# Designing a minibinder against a Nostoc pentapeptide repeat protein

How can a small protein cover a surface where greasy side chains sit beside acidic groups and exposed backbone? Burying hydrocarbon is favorable, but polar groups stripped of water need new partners. This is the problem posed by a patch of strands and loops on our target, a pentapeptide repeat-containing protein from Nostoc.

Target sequence: MDAEELLRRYAAGERDFTRVDLEGSNLSGSNLSGSNLSRAQLAWVNLGGADLTGADLTGADLTGADLTGSDLTGADLTGADLTGADLTGNLMDNTLYCNTTLPDGAIIVEATYFD

Starting binder, 67 residues long: EEYVIIKGGDVEFEIDKSKPNEENIRELLKNGISAEEVLKVFEEELSEEDRKFVAKIILSFYANGGQ

Structure prediction before any mutation:
Amino acid sequence: MDAEELLRRYAAGERDFTRVDLEGSNLSGSNLSGSNLSRAQLAWVNLGGADLTGADLTGADLTGADLTGSDLTGADLTGADLTGADLTGNLMDNTLYCNTTLPDGAIIVEATYFD
Amino acid sequence: EEYVIIKGGDVEFEIDKSKPNEENIRELLKNGISAEEVLKVFEEELSEEDRKFVAKIILSFYANGGQ
Repeated sequence: MDAEELLRRYAAGERDFTRVDLEGSNLSGSNLSGSNLSRAQLAWVNLGGADLTGADLTGADLTGADLTGSDLTGADLTGADLTGADLTGNLMDNTLYCNTTLPDGAIIVEATYFD
Repeated sequence: EEYVIIKGGDVEFEIDKSKPNEENIRELLKNGISAEEVLKVFEEELSEEDRKFVAKIILSFYANGGQ
């Protein structure tokens, strides 16, 4: 599945994208709110400015992803790998970090909601 | 009060690992001390709530472009 097909299915009301492989895809500025992206392969994806509010990103591979300016409000990043990702300008109110790998490789082990 | 010395290249930081401080954490990160090292400094002496406080400062630092 490529980015164009993903967005077409989302517009048609589909929300279950578990384990989708979108590595390196351009999803900048897209609306993916409420999507189930658990265990998705999103390495090197461009999600800059994307709406990921309430998204399930548990166990997702986000290594090297561009998440600049994205809205992660209410998203679940449990078990996600953000190694090398760019989080500059993110909105992360009530975003859940648990066993989440941060851009420098550090792991937030304990369930932590950002304010 | 338990102080530890943390080296960032040629610079040394003296940190009270029983007392997390936002300004000290941001200073460590600005001087290239990794988030992993910062978390390790506090993991033994702090309550779960205080360790979450440290994690929140680190996340804020990333969101703020390394500040």

All structures and binding outcomes here are computed rather than measured. Each step applies its replacements to the running best, initially the starting binder.

## 1. E36L+E48T

The binder's Glu36, in helix 2, rests against target Ala106. Its Glu48, in helix 3, lies against the like-charged target Glu110. Should these replacements be made, recognition of the target is predicted to continue about unaltered, so the starting design stays.

Leu36 and Thr48 keep the same partners. Removing the repulsion brings no evident gain in this pairing, perhaps because water already screens it.

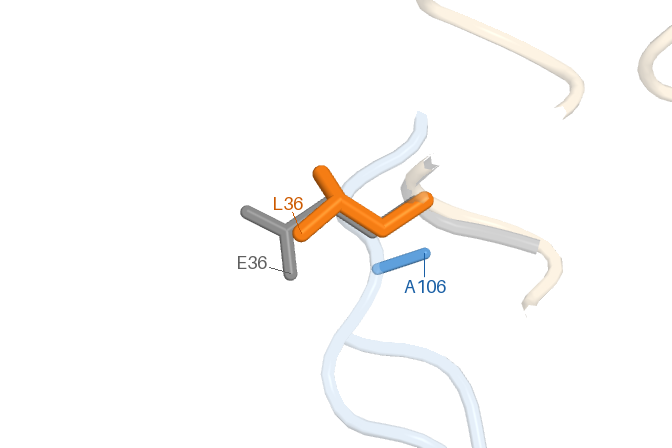
E36L beside target Ala106, with the old side chain gray, the new one orange and the target blue. The close-ups each come from a single predicted structure, whose polar contacts are dashed; the discussion ignores those that don't recur across predictions.

## 2. A35S+A63Q

Both binder alanines hydrogen-bond through their backbones: Ala35, in helix 2, to target Asp104, and Ala63, in helix 3, to the backbone of target Gly89. Versus the running best, this pair is predicted to bind better and is carried forward.

Those bonds persist. Ser35 adds a side-chain hydrogen bond to Asp104, while Gln63 bonds to the target's Asn90 backbone and leans on Met92. Binder Tyr62 trades its bond to the Asp104 backbone for packing against that residue. Either replacement may help by giving an exposed polar group a partner.

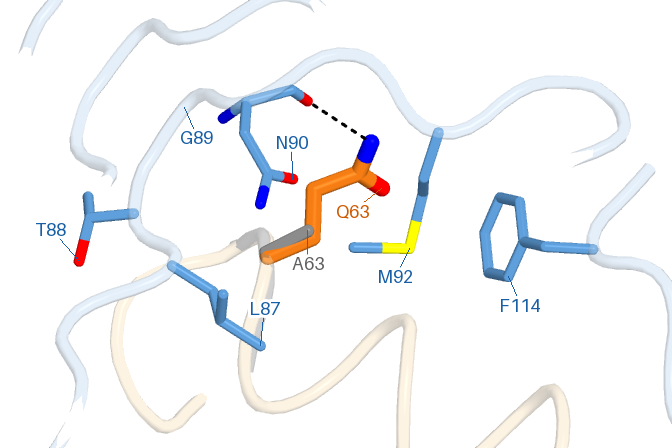
A63Q with target Leu87, Gly89, Asn90, Met92 and Phe114.

## 3. K56N+L59N

In binder helix 3, Lys56 touches target Thr112 and forms a salt bridge with Asp115, while Leu59 nestles among target Tyr97, Ile108 and Phe114. I'd call this pair a heavy loser for predicted binding, and it is dropped.

No reliable bound arrangement emerges. Asparagine is close to leucine in size, but its amide probably suits that oily patch poorly. Losing the lysine's charge may also matter.

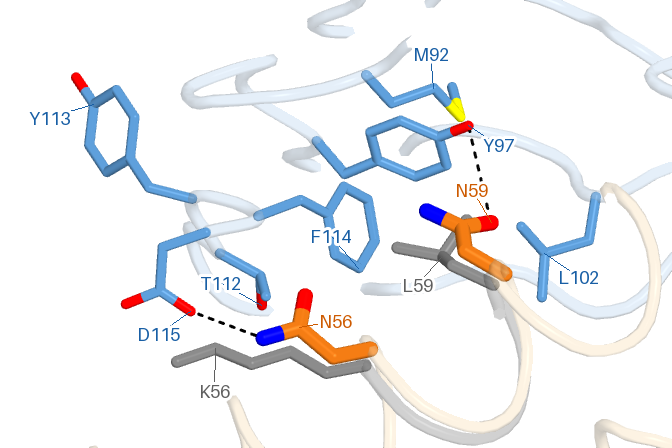
K56N+L59N near target Tyr97, Thr112, Phe114 and Asp115.

## 4. N24L+I33V

Neither Asn24, in binder helix 1, nor Ile33, in a binder loop, holds a lasting contact with the target. Computationally, the binder carrying these replacements compares favorably with the running best and takes its place.

The new residues also stay off the interface, so contacts do not explain the gain.

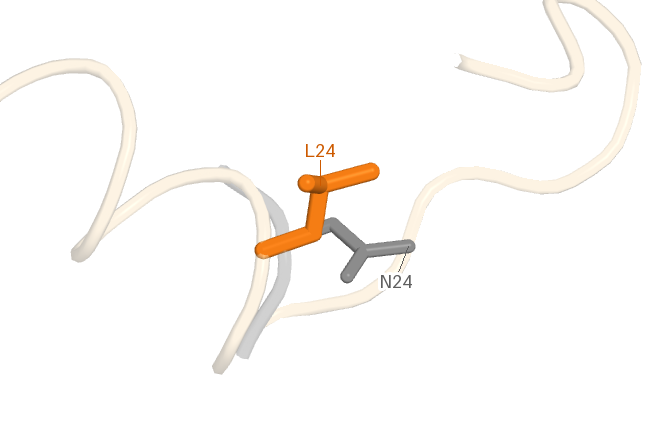
N24L, with no target residue close enough to draw.

## 5. E23K+V41A

Binder Glu23, in helix 1, and Val41, in helix 2, have no regular target partners. Should both be replaced, recognition is expected to stay much the same, and the running best stands.

Neither new side chain engages the target. Binder Glu36 loses its packing against target Ala106, which suggests that this contact is minor.

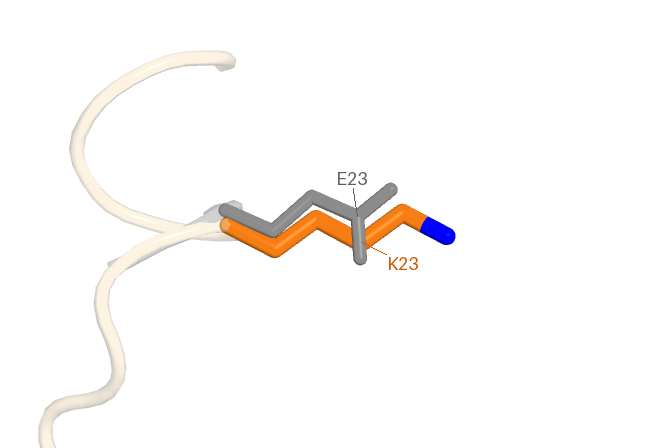
E23K, with no target residue nearby.

## 6. K19V+E22P

The binder's loop residue Lys19 and helix 1 residue Glu22 likewise lack persistent target contacts. Versus the running best, the pair binds better in the model and is kept.

Val19 and Pro22 gain no partners. Proline can favor the start of a helix, so an effect on the binder's own fold is conceivable, though unproven.

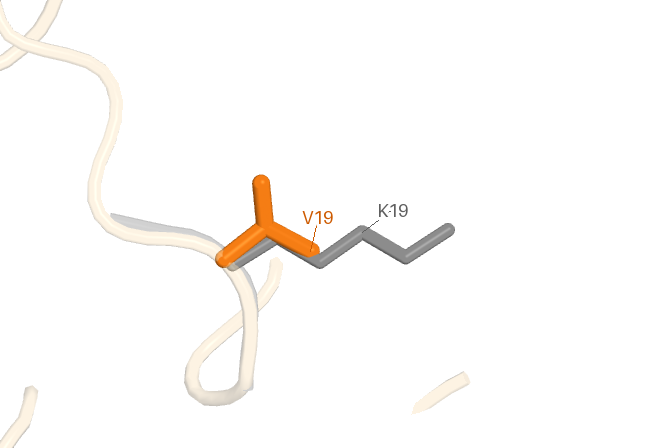
K19V, too far from the target for any of its residues to appear.

## 7. S34Q+S35R

Binder Ser34, in a loop, grazes target Asp104, which Ser35 holds through both backbone and side chain. I'd call this pair a major loss for modelled binding, and it is discarded.

The binder cannot be placed with confidence. Arginine might seem a natural partner for aspartate, but its bulk may not fit where the backbone approaches so closely. Gln34 could contribute too.

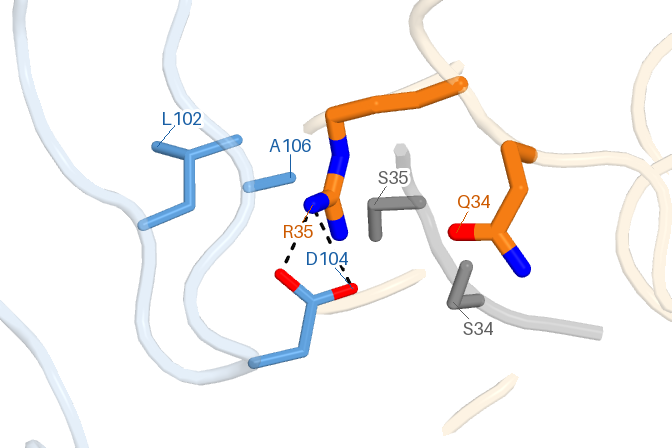
S34Q+S35R beside target Leu102, Asp104 and Ala106.

## 8. S34R+L59S

Binder Ser34 only brushes target Asp104, whereas Leu59 covers target Tyr97, Ile108 and Phe114. Computationally, this variant binds far less favorably than the running best and is set aside.

Its position on the target is uncertain. A small polar serine probably leaves the hydrophobic patch unfilled, although the arginine's effect cannot be separated.

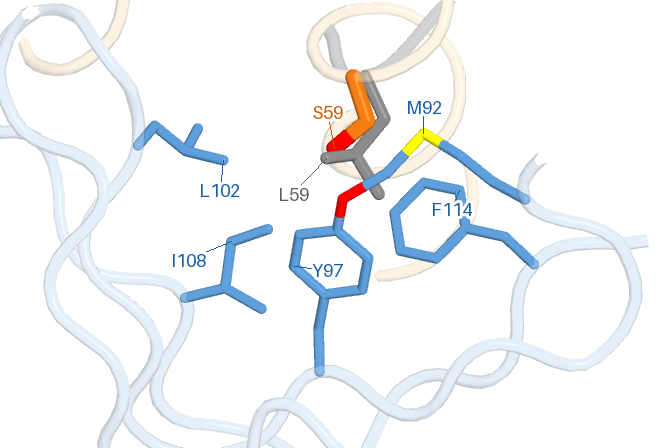
L59S facing target Met92, Tyr97, Leu102, Ile108 and Phe114.

## 9. S34Q+I58V

Binder Ser34 skims target Asp104, and Ile58, in helix 3, skims target Leu102. Should these replacements be made, recognition is predicted to deteriorate, so neither is kept.

Both light contacts survive, leaving the decline unexplained. Since Gln34 allows a defined complex here, Arg35 looks the likelier cause of the larger loss in step 7.

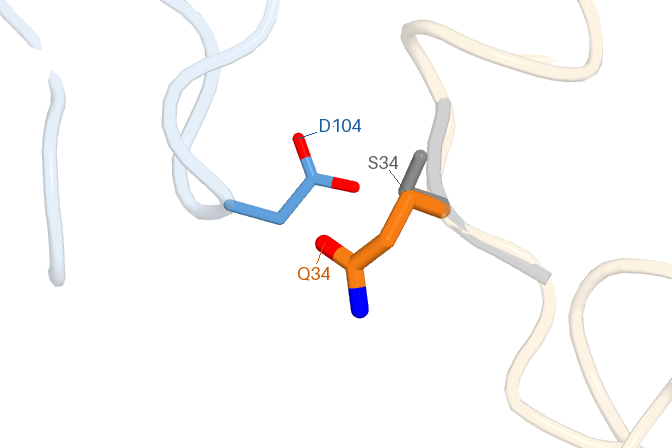
S34Q next to target Asp104.

## 10. R51A+L59I

In binder helix 3, Arg51 forms a salt bridge with target Glu110, and Leu59 occupies the hydrophobic patch. Versus the running best, the pair is computed to bind far worse and is rejected.

Ile59 still meets target Tyr97, Ile108 and Phe114, but Ala51 has no lasting partner, and binder Glu36 slips off target Ala106. The missing salt bridge is a plausible cause. Isoleucine, which branches near the backbone, may also suit the helix less well.

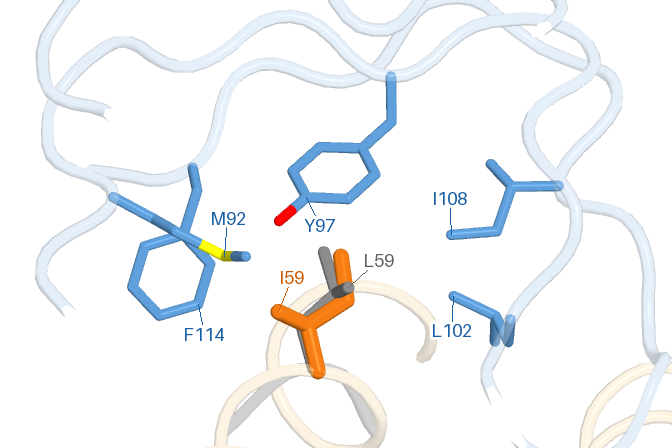
L59I among target Met92, Tyr97, Leu102, Ile108 and Phe114.

## 11. S35N+L39F

In binder helix 2, Ser35 hydrogen-bonds to target Asp104, and Leu39 lightly meets target Ala106 and Ile107. I'd call this pair a predicted loser by a wide margin, and it goes no further.

The model finds no convincing complex. Both replacements add bulk, so crowding is a reasonable guess, and it would fit the result with Arg35.

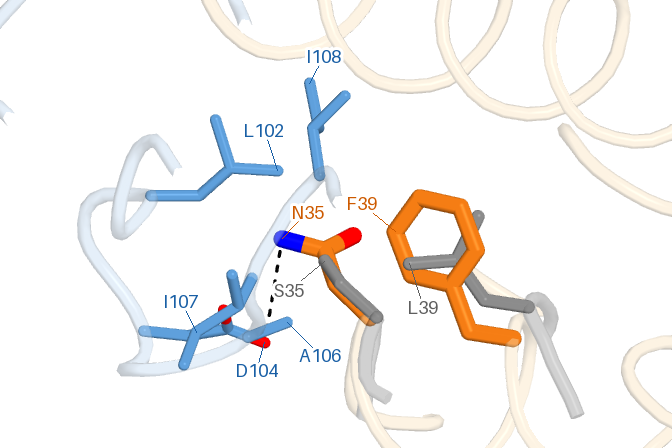
S35N+L39F near target Asp104, Ala106, Ile107 and Ile108.

## 12. E36A+L59G

Binder Glu36 lies against target Ala106, and Leu59 against target Tyr97, Ile108 and Phe114. Computationally, the variant compares very unfavorably with the running best, which stays.

No dependable binding geometry remains. Glycine offers no side chain to bury and tends to loosen helices, making it the stronger suspect given how dispensable the Glu36 contact seems in step 5.

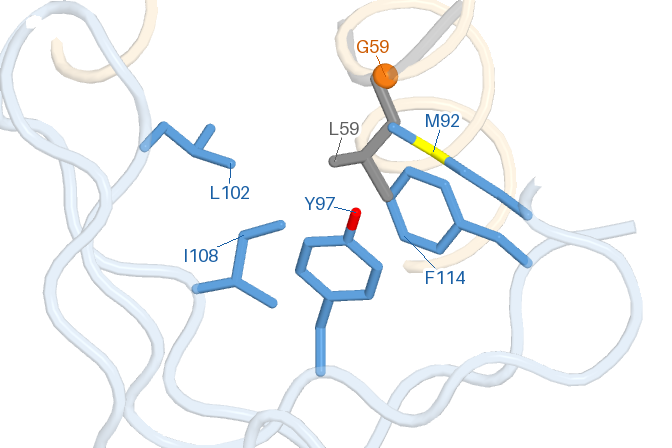
L59G opposite target Met92, Tyr97, Leu102, Ile108 and Phe114.

## 13. Y62R+Q63K

Binder Tyr62, in helix 3, lies across target Leu87, Leu102, Pro103 and Asp104, hydrogen-bonding to the last. Its neighbor Gln63 engages target Gly89, Asn90 and Met92. Should both be replaced, recognition is expected to deteriorate sharply, so the pair is dropped.

Lys63 preserves the glutamine's contacts and adds target Phe114, while binder Glu48 settles against target Glu110. Arg62 forms a salt bridge with Asp104 but loses the ring's packing. Charge pairing apparently cannot substitute for that aromatic surface.

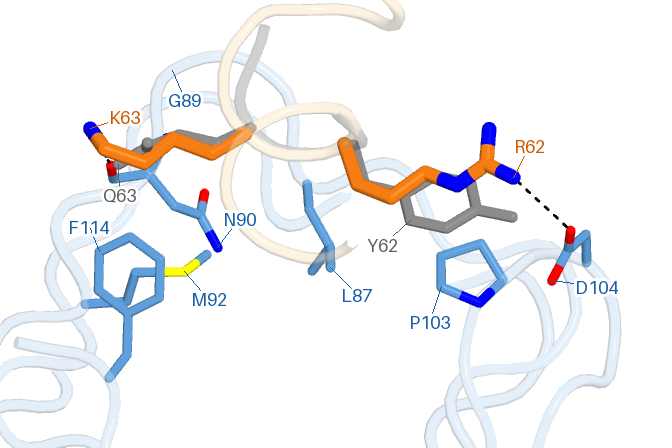
Y62R+Q63K with target Leu87, Asn90, Met92, Pro103, Asp104 and Phe114.

## 14. E36R+L39E

Binder Glu36 rests on target Ala106, while Leu39 just reaches Ala106 and Ile107. Versus the running best, this pair is predicted to bind much worse and is not retained.

Arg36 merely grazes Ala106, and Glu39 brushes target Ile107 and Ile108. Placing a carboxylate beside these nonpolar residues may cost hydration without offering anything in return.

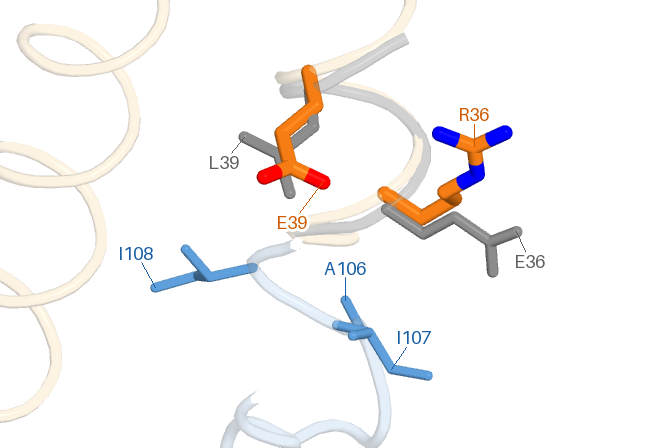
E36R+L39E alongside target Ala106, Ile107 and Ile108.

## 15. L39F+K56D

Binder Leu39 sits at the fringe of target Ala106 and Ile107, while Lys56 touches target Thr112 and pairs with Asp115. I'd call this combination a large setback for predicted binding, and it is left behind.

Phe39 gains packing against target Ile108, as does binder Leu59 against Leu102, while Glu36 loses Ala106. Asp56 only skims the target from Thr112 to Asp115. Exchanging a salt bridge for like charges probably outweighs the added packing, though phenylalanine may itself fit poorly.

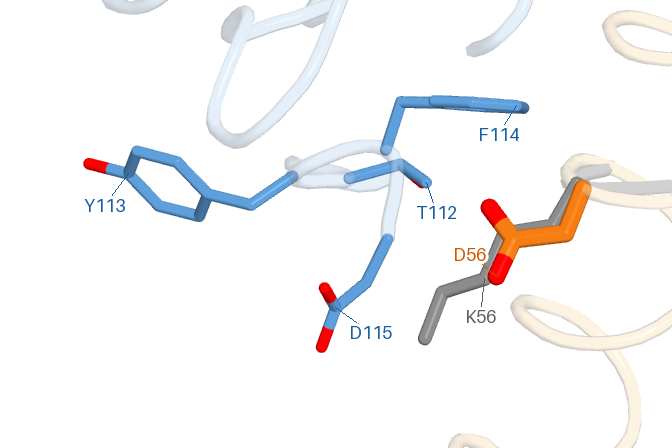
K56D near target Thr112, Tyr113, Phe114 and Asp115.

## 16. L39V+Y62R

Binder Leu39 lightly touches target Ala106 and Ile107, and Tyr62 spans target Leu87 and Leu102 through Asp104. Computationally, this variant binds far less favorably than the running best and is discarded.

No trustworthy placement results. As in step 13, losing the tyrosine ring is a likely cause, perhaps compounded by the shorter valine.

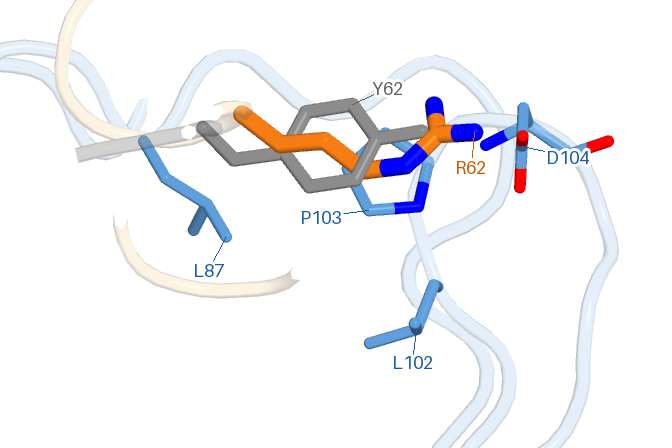
Y62R laid onto the earlier design's pose, with target Leu87, Leu102, Pro103 and Asp104.

## 17. E2M+S18T

Glu2 and Ser18 occupy binder loops without sustained target contact. Should these replacements be made, recognition is predicted to improve, and both are carried forward.

Met2 and Thr18 remain outside the interface, which offers no explanation for the gain.

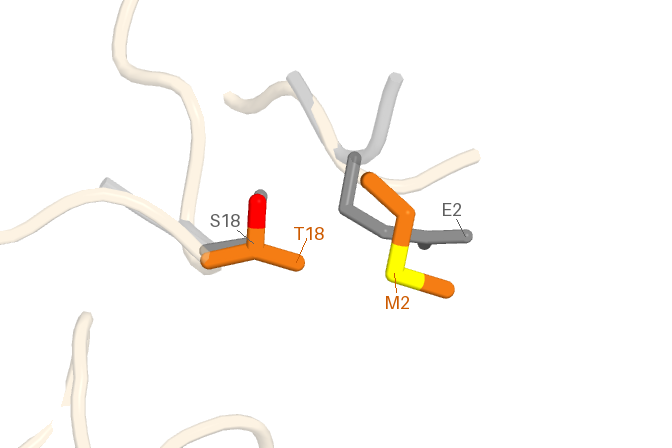
E2M+S18T, with no target residue within drawing range.

## What this target wants from a binder

The overall best design comes from step 17 and carries E2M+S18T+K19V+E22P+N24L+I33V+A35S+A63Q. It is predicted to bind far better than the start, with a confidently modelled interface.

Final sequence: EMYVIIKGGDVEFEIDKTVPNPELIRELLKNGVSSEEVLKVFEEELSEEDRKFVAKIILSFYQNGGQ

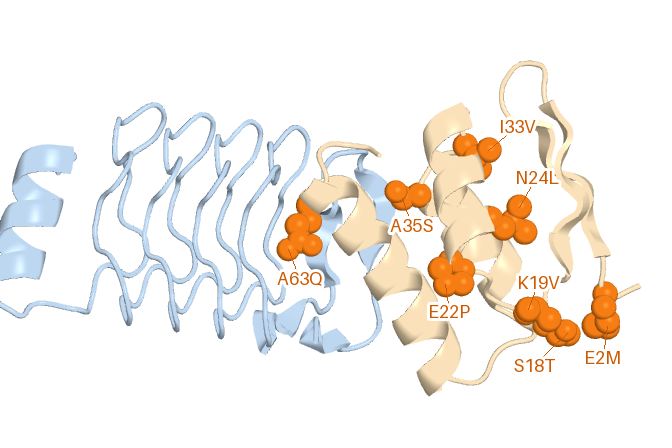
The final complex, with the target pale blue, the binder pale orange and side chains that differ from the start as orange spheres.

The predictions favor a hydrophobic center on binder helix 3. Leu59 covers target Tyr97, Ile108 and Phe114, flanked by small Ala55 against Ile108 and Ser60 against Phe114. Tyr62 supplies a ring for target Leu87, Leu102 and Pro103, plus a hydrogen bond to Asp104.

Around that center, they favor matched polar partners: a compact Ser35 for target Asp104, Gln63 for the backbone at Gly89 and Asn90, and positive Arg51 and Lys56 for Glu110 and Asp115. Binder Lys52 also bonds to the target's Ala111 backbone. Some replacements away from the interface help too, for reasons the contacts do not reveal.

Because replacements come in pairs, lessons about single positions remain inferences. Within that limit, the predictions favor avoiding polar or tiny residues at binder position 59, arginine at 62, extra bulk at 35 and loss of positive charge at 51 or 56. They also favor leaving Ser34 and Leu39 alone, light as their contacts are.